Mutating a minibinder against MSS4

Target, the guanine nucleotide exchange factor MSS4 from Braconidae: MMSAVIENDRETKCDANGKNNSRICCKFCPSVILNQGATTLVTHEFILPHMHPKNKDDDGQVDTINDYWLVEDMYTFENISVTKTVDNIKYLACADCEIGPVGYMDLDTKKSYVAISRVLYKDKT

Starting binder, 64 residues: QLPPFPPDEISATIRKRDGKKVIELRRVKNGILIMYISFEVKNPEELKEVIKLFEEYEEEAKNQ

Here is the predicted structure of the unmutated complex.
């Protein structure tokens, strides 16, 4: 059963078909990661390192994140950077400013997950 | 003051550029760009082929 947080996010961030109702963008620059209607919201637990710039080591701290935008095919991304493999995943970062991780790609399923809390939401202009 | 050297890093970037989707493969080692290849990808199948090349390049780099 989904948590109360995910149900509120479905009502506020998803259209009638369960797709994102706005563009999903980088928190730190104007880059568009996913267009409106590109992705669906899912719940599962995953641990991501804190977001950091490309040129700095991470601080060893992690976040446990439970809610993600599921991207079934990498072709769906407007702009995304895929970094090196860690364990059985690849981390995702902003294509333009390279700050990340914003999410990860699972190497077994080839599905990608963008953390709902690590992006901004912008209406189409 | 700039950092001394970035790590050896191999990455793939998907971009929308002039209405076209491209994937850029890049390796920066000791602050020097030593590999850069860009492909226009017109469909998901072409992207999958490039991602396969990326994974093969990563594997070869581990064995050097």
């Amino acid at each position: 059963m989904m948590s109360a947080v995910i149900e509120n996010d479905r009502e506020t961030k998803c259209d009638a078909n369960g797709k994102n109702n706005s563009r999903i963008c980088c928190k730190f620059c104007p880059s568009v990661i996913l267009n409106q209607g590109a992705t669906t919201l899912v719940t599962h637990e995953f641990i991501l390192p804190h977001m950091h710039p490309k040129n700095k080591d991470d601080d060893g701290q992690v976040d446990t994140i439970n809610d993600y935008w599921l991207v079934e095919d990498m072709y769906t991304f407007e702009n995304i950077s895929v970094t090196k493999t860690v364990d059985n995943i690849k981390y995702l970062a902003c294509a333009d400013c390279e700050i990340g991780p914003v999410g990860y790609m699972d190497l077994d399923t080839k599905k990608s997950y963008v953390a709902i809390s690590r992006v901004l939401y912008k209406d189409k202009t | 003051q700039l950092p001394p050297f970035p790590p050896d890093e191999i990455s793939a970037t998907i971009r929308k550029r002039d209405g076209k989707k491209v994937i850029e493969l890049r390796r920066v080692k000791n602050g020097i760009l030593i590999m850069y290849i860009s492909f226009e990808v017109k469909n998901p199948e072409e992207l999958k082929e490039v991602i396969k090349l990326f994974e093969e390049y990563e594997e070869e780099a581990k064995n050097q």

The binder's first strand paired with the target backbone at Glu78, Ile80 and Val82. Nonpolar binder side chains gathered around target Met74 and Tyr75, while salt bridges reached target Lys54, Asp73, Glu78, Lys90, Asp96 and Lys110. All structures and binding effects here were computed, and experiments might disagree. Each variant was made from the best binder so far, the baseline, and compared with it.

The first variant combined Ala12→Val, Pro44→Ile and Glu58→Asp. Ala12 paired with the backbone of target Val82, while in the binder's helix Pro44 rested on target Tyr75 and Glu58 formed a salt bridge with target Lys90. Following these mutations, the modelled complex was far less stable. The binder shifted, Ile44 lay against target Asp73 and Tyr75, and Asp58 lost the bridge. Aspartate may have been too short, though its effect was not isolated.

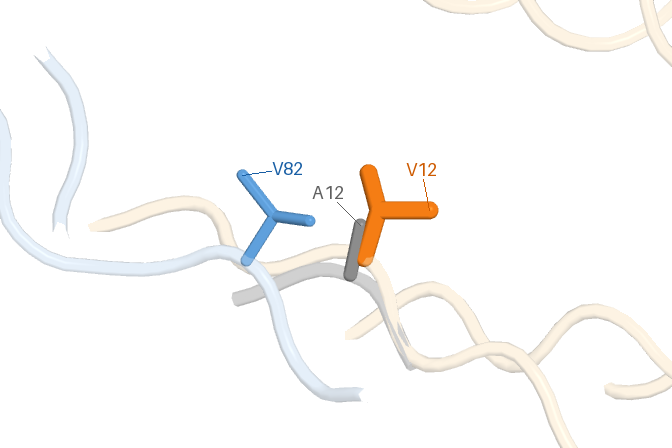
Ala12→Val beside target Val82, with the old side chain gray, the new one orange and the target blue. In every panel, a dashed line is a polar contact in that particular model; the description keeps to bonds found in a majority of the models.

Next came Ala12→Leu, at that same strand position, and Asn43→Thr, in a loop that grazed target Tyr75. This pair strengthened the predicted interaction and became the baseline. Leu12 kept the backbone hydrogen bond and Thr43 still only grazed the target, so the contacts did not explain the gain.

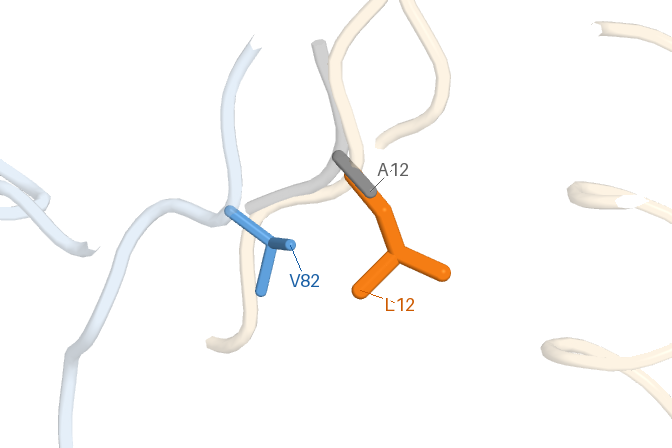
Ala12→Leu beside target Val82.

Thr13→Met, Lys21→Trp and Thr43→Trp followed. Thr13 hydrogen-bonded to target Ser81 and touched Ala95, the second-strand Lys21 bonded to the backbone of target Tyr75 and Phe77, and Thr43 was peripheral. Binding dropped sharply, per the model. The bonds to target Ser81 and Phe77 disappeared, Trp43 made no lasting contact, and the binder shifted, losing other polar links. Bulky replacements probably suited these hydrogen-bonding sites poorly.

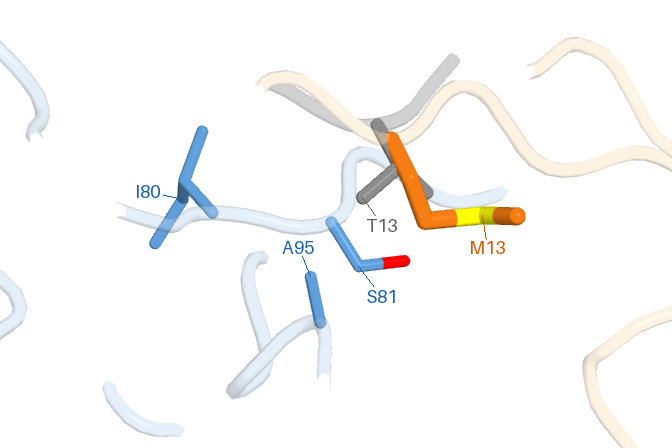
Thr13→Met with target Ile80, Ser81 and Ala95.

Val41→Met and Pro44→Ala changed a loop residue that brushed target Tyr75 and the proline resting on that ring. According to the prediction, they made the binder much worse at holding the target. Both new residues packed against the tyrosine, but binder Lys48 lost its bridge to target Asp73. Proline's rigidity may have helped position the start of the helix.

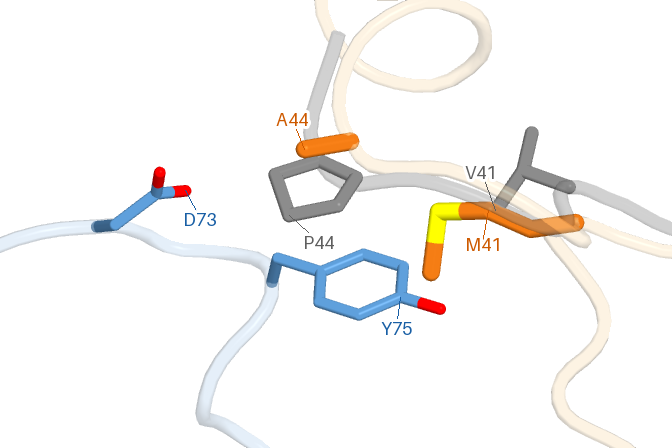
Pro44→Ala and Val41→Met near target Asp73 and Tyr75.

Ile51→Val, Phe54→Val and Glu58→Asn all lay in the helix, where Ile51 touched target Met74, Phe54 skimmed target Lys90 and Glu58 bridged to it. In the model, this variant looked like a worse binder than the baseline. Val51 retained its contact, but Val54 had no steady partner and Asn58 hardly reached the lysine. Lost charge and reduced bulk could both have contributed.

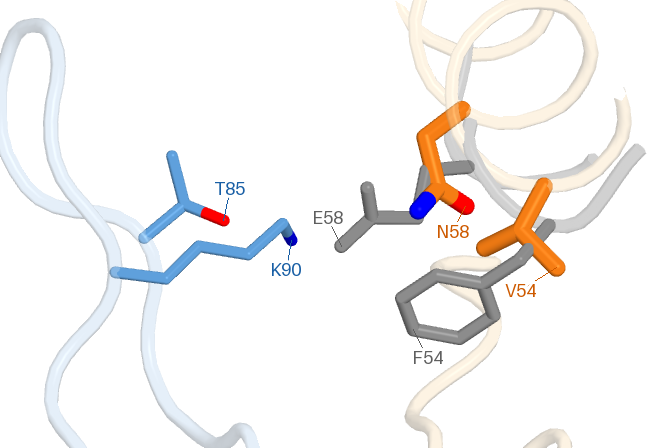
Glu58→Asn and Phe54→Val near target Thr85 and Lys90.

Gln1→Asn altered the free amino terminus, and Thr13→Ser the strand residue against target Ser81 and Ala95. Relative to the baseline, they weakened the computed association. Ser13 kept the hydrogen bond but no longer touched target Ala95, suggesting that threonine's methyl group supplied useful packing.

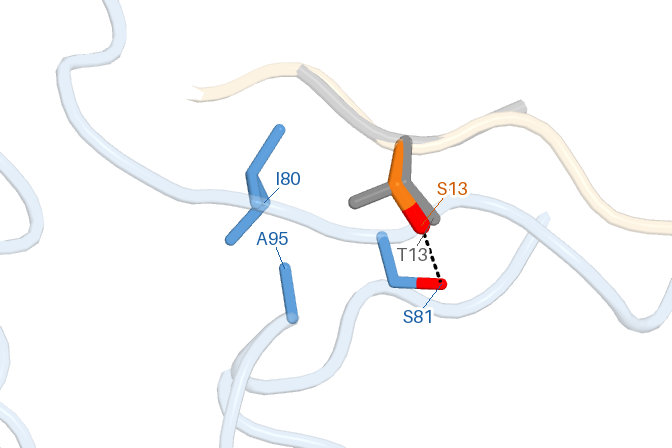
Thr13→Ser with target Ile80, Ser81 and Ala95.

Glu9→Asp, Ser11→Thr and Lys16→Arg ran along the first strand. Glu9 bridged to target Lys54, Ser11 brushed target Ser81 and Val82, and Lys16 engaged target Glu78 and Asn79. Afterwards the predicted complex was about equally stable, and the baseline stayed. Both salt bridges survived, Thr11 remained marginal, and Arg16 added packing against target Glu78. Conserving the charges was apparently enough.

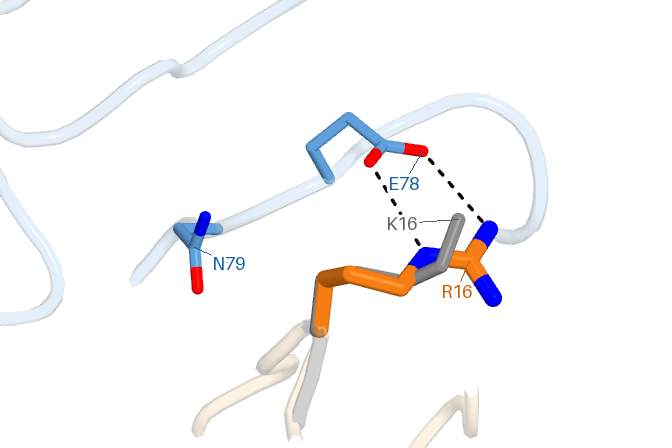
Lys16→Arg with target Glu78 and Asn79.

Phe54→Arg and Glu58→Asp replaced the two helix residues facing target Lys90. Their computed effect was to weaken the interaction. Arg54 put a positive charge beside that lysine, while Asp58 lost the bridge to it, so repulsion probably replaced attraction. The bridges to target Lys54 and Asp73 also went.

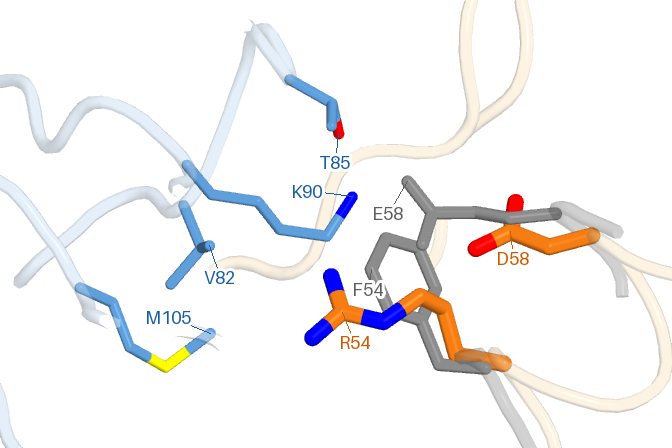
Phe54→Arg and Glu58→Asp with target Val82, Thr85, Lys90 and Met105.

Leu12→Ile, in the paired strand, came with Lys48→Glu and Glu58→Arg, which reversed the helix charges facing target Asp73 and Lys90. Modelled binding fell steeply. Ile12 kept the backbone pairing, but both bridges vanished, as did that from binder Glu55 to target Lys110. Although Arg58 bonded to the backbone of target Thr83, it sat close to target Lys90. Mismatched charge was the likeliest cause.

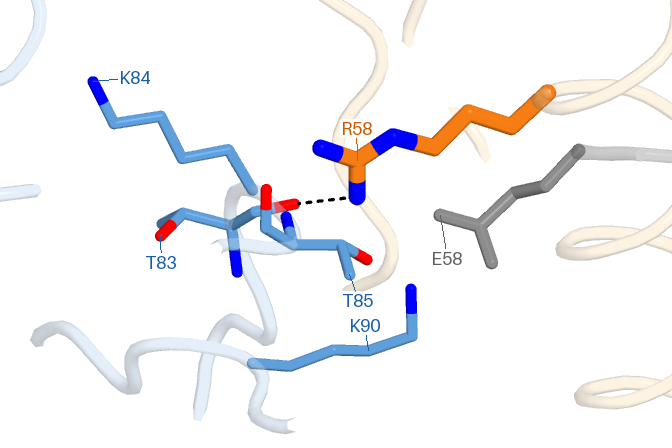
Glu58→Arg with target Thr83, Lys84, Thr85 and Lys90.

Another variant carried Ile10→Leu, Leu12→Asp and Glu58→Asp. Ile10 had lightly touched target Val82 and Thr83, Leu12 paired with that valine, and Glu58 bridged to target Lys90. The prediction made this binder far worse at holding the target, and it could not be placed reliably. With no contacts to inspect, I could only suspect that aspartate, charged and a poor strand former, disturbed the pairing at position 12.

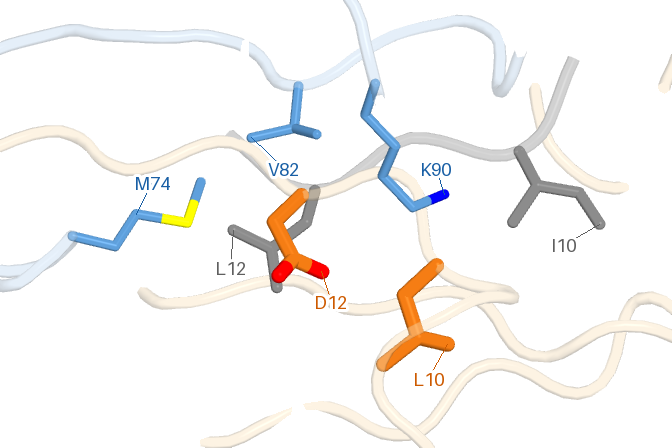
Leu12→Asp and Ile10→Leu with target Met74, Val82 and Lys90.

Pro4→Asn, Lys16→Arg and Ile51→Phe changed a loop residue with no steady contact, the strand partner of target Glu78, and a helix residue touching only target Met74. This variant looked like a better binder in the model and became the baseline. Phe51 reached across target Met74, Val82, Lys90, Met105, Leu107 and Lys110, Arg16 again packed against the glutamate, and Asn4 stayed free. Since Arg16 had appeared earlier in a neutral variant, the ring filling a largely nonpolar pocket was the probable explanation, though it was never tested alone.

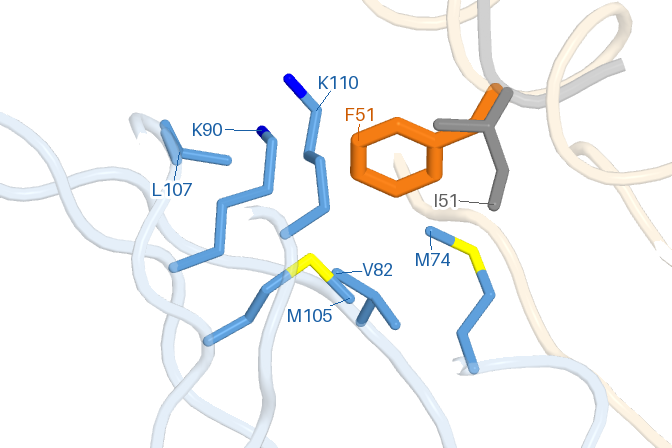
Ile51→Phe among target Met74, Val82, Lys90, Met105, Leu107 and Lys110.

Ser11→Thr, Arg15→Ile and Lys48→Arg came next. In the new baseline Ser11 lay against target Thr83, Arg15 bonded to the backbone of target Ala95 and bridged to Asp96, and Lys48 had no steady partner. The mutations did not appreciably alter the predicted association and were not kept. Thr11 made only glancing contacts and Ile15 lost both polar links, but Arg48 bridged to target Asp73, perhaps compensating.

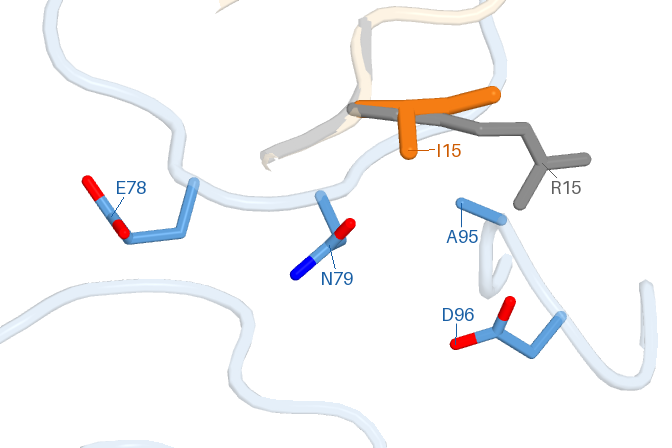
Arg15→Ile with target Glu78, Asn79, Ala95 and Asp96.

Glu9→Asp shortened the strand partner of target Lys54, and Lys48→Arg replaced the unengaged helix lysine. The modelled complex was about as stable as the baseline, which stood. Asp9 kept its bridge and Arg48 again reached target Asp73. The extra ion pair seemed worth little, as is common where water competes for the charges.

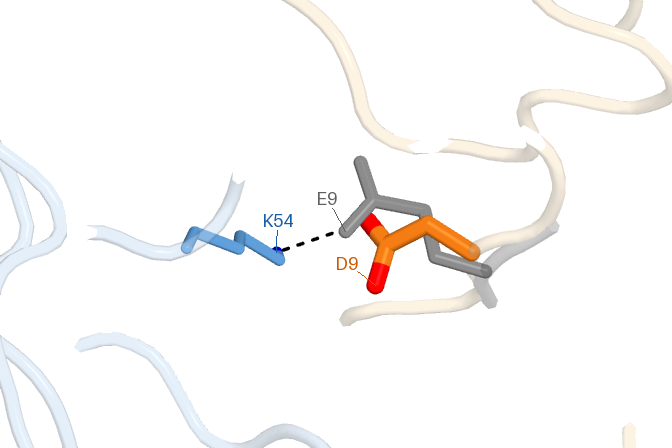
Glu9→Asp beside target Lys54.

Ile14→Trp and Arg15→His changed neighbors in the strand. Ile14 nestled against target Met74, Phe77 and Ile80, while Arg15 held target Ala95 and Asp96. The pair weakened the predicted interaction. Trp14 added contact with target Val82 and a bond to the Met74 backbone, and His15 exchanged the salt bridge for a hydrogen bond. The indole may have been too large, or the lost charge may have mattered.

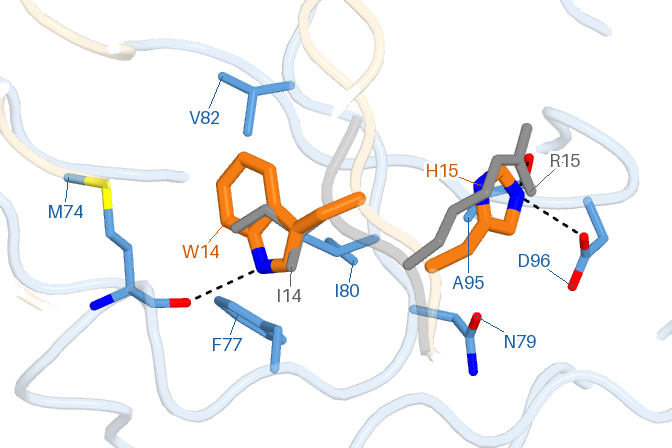
Ile14→Trp and Arg15→His with target Met74, Phe77, Ile80, Val82, Ala95 and Asp96.

Pro3→Asn, Ser11→Thr and Leu47→Val altered a free loop position, the neighbor of target Thr83, and a helix residue lying on target Met74 and Tyr75. Binding held steady, per the model, and the baseline remained. Val47 kept both partners, which probably explained the tolerance, although Thr11 touched only lightly and some packing elsewhere was lost.

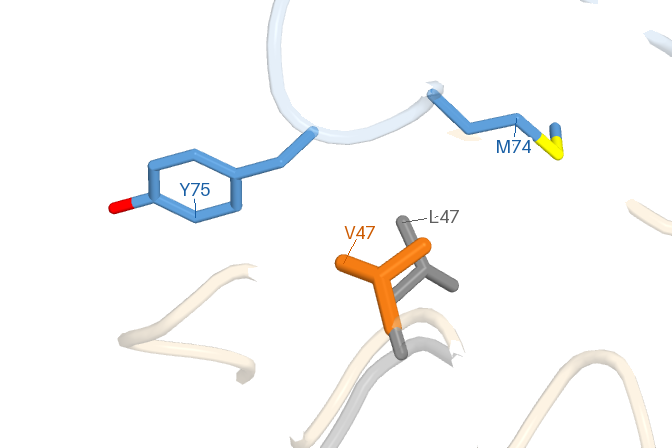
Leu47→Val against target Met74 and Tyr75.

Ser11→Thr and Lys48→Arg then appeared by themselves, replacing the serine on target Thr83 and the unpaired lysine. By the prediction, they made the binder no better or worse at holding the target, and were not kept. Thr11 loosened its contact and Arg48 bridged to target Asp73. The same pair had been neutral with Arg15→Ile, so isoleucine at position 15 apparently cost little.

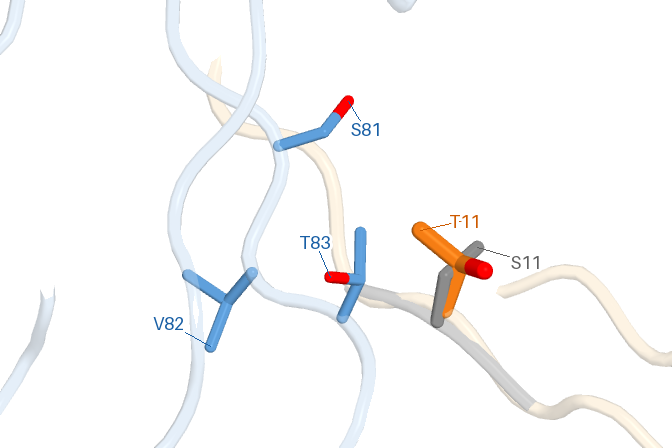
Ser11→Thr with target Ser81, Val82 and Thr83.

Arg15→Asn and Pro44→Val replaced the strand partner of target Ala95 and Asp96 and the proline on target Tyr75. The modelled variant looked like a worse binder than the baseline. Asn15 bonded to target Asn79 instead, Val44 still touched the tyrosine, and binder Thr13 lost its bond to target Ser81. Because Arg15 had been replaceable once, I suspected the proline more.

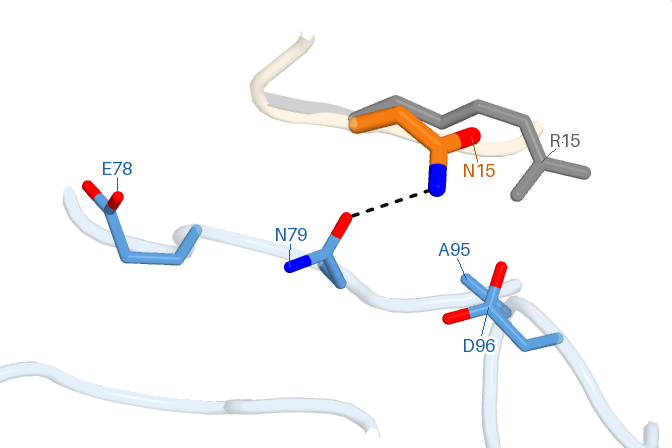
Arg15→Asn with target Glu78, Asn79, Ala95 and Asp96.

Leu47→Asn and Phe54→Tyr changed helix residues, the first resting on target Met74 and Tyr75, the second on target Lys90. Relative to the baseline, the computed association was essentially unaltered, and neither was carried forward. Asn47 kept both contacts, while Tyr54 reached target Val82 and hydrogen-bonded to the lysine. Either both were tolerated or their effects cancelled.

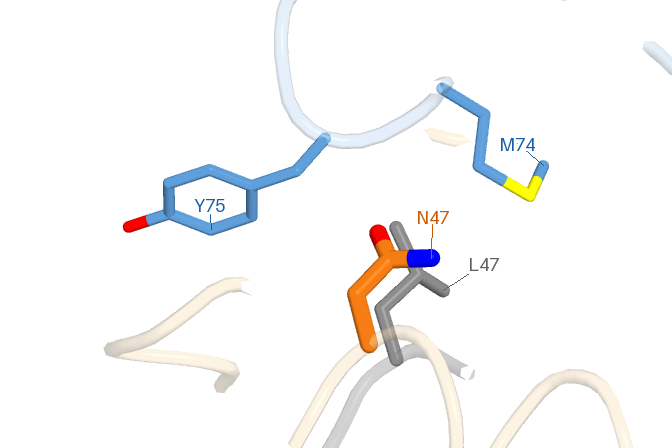
Leu47→Asn against target Met74 and Tyr75.

Ile14→Val and Phe51→Ile changed the strand residue against target Met74, Phe77 and Ile80 and the ring in the adjoining pocket. Following these mutations, the predicted complex was less stable. Val14 touched only target Ile80, and Ile51 only target Met74, consistent with an underfilled hydrophobic core.

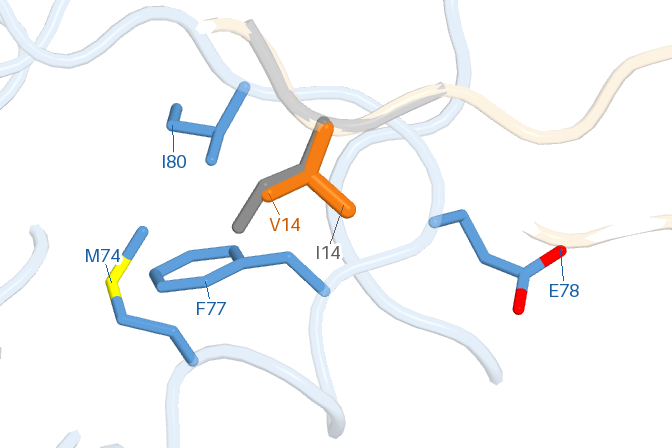
Ile14→Val with target Met74, Phe77, Glu78 and Ile80.

The best design overall carried Pro4→Asn, Ala12→Leu, Lys16→Arg, Asn43→Thr and Ile51→Phe. It had a confidently modelled interface and was predicted to bind better than the start.

Final binder: QLPNFPPDEISLTIRRRDGKKVIELRRVKNGILIMYISFEVKTPEELKEVFKLFEEYEEEAKNQ

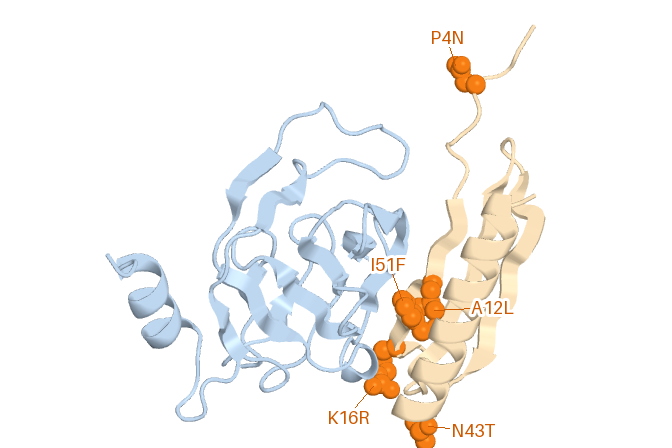
The final complex, with the target pale blue, the binder pale orange and side chains that differ from the start as orange spheres.

The predictions favored a binder strand paired along target Glu78 to Val82, beside a well-filled hydrophobic core. That meant isoleucine at binder position 14 and phenylalanine at 51, both meeting target Met74, with the ring extending toward target Met105 and Leu107. Along the strand they favored leucine at 12, threonine at 13, either acid at 9 and a basic residue at 16. Around target Tyr75 they favored keeping binder Lys21 and Pro44, and opposite target Lys90 a glutamate at 58 with an aromatic residue at 54. Binder Glu55 paired with target Lys110 but was never varied, while positions 11 and 47 tolerated the substitutions tried.

The predictions disfavored variants with positive charge near target Lys90, an acid at binder position 12 or 48, a shorter side chain at 58, a resized one at 13 or 14, or a replacement for Pro44. Since mutations always came in groups, each of these preferences remained an inference.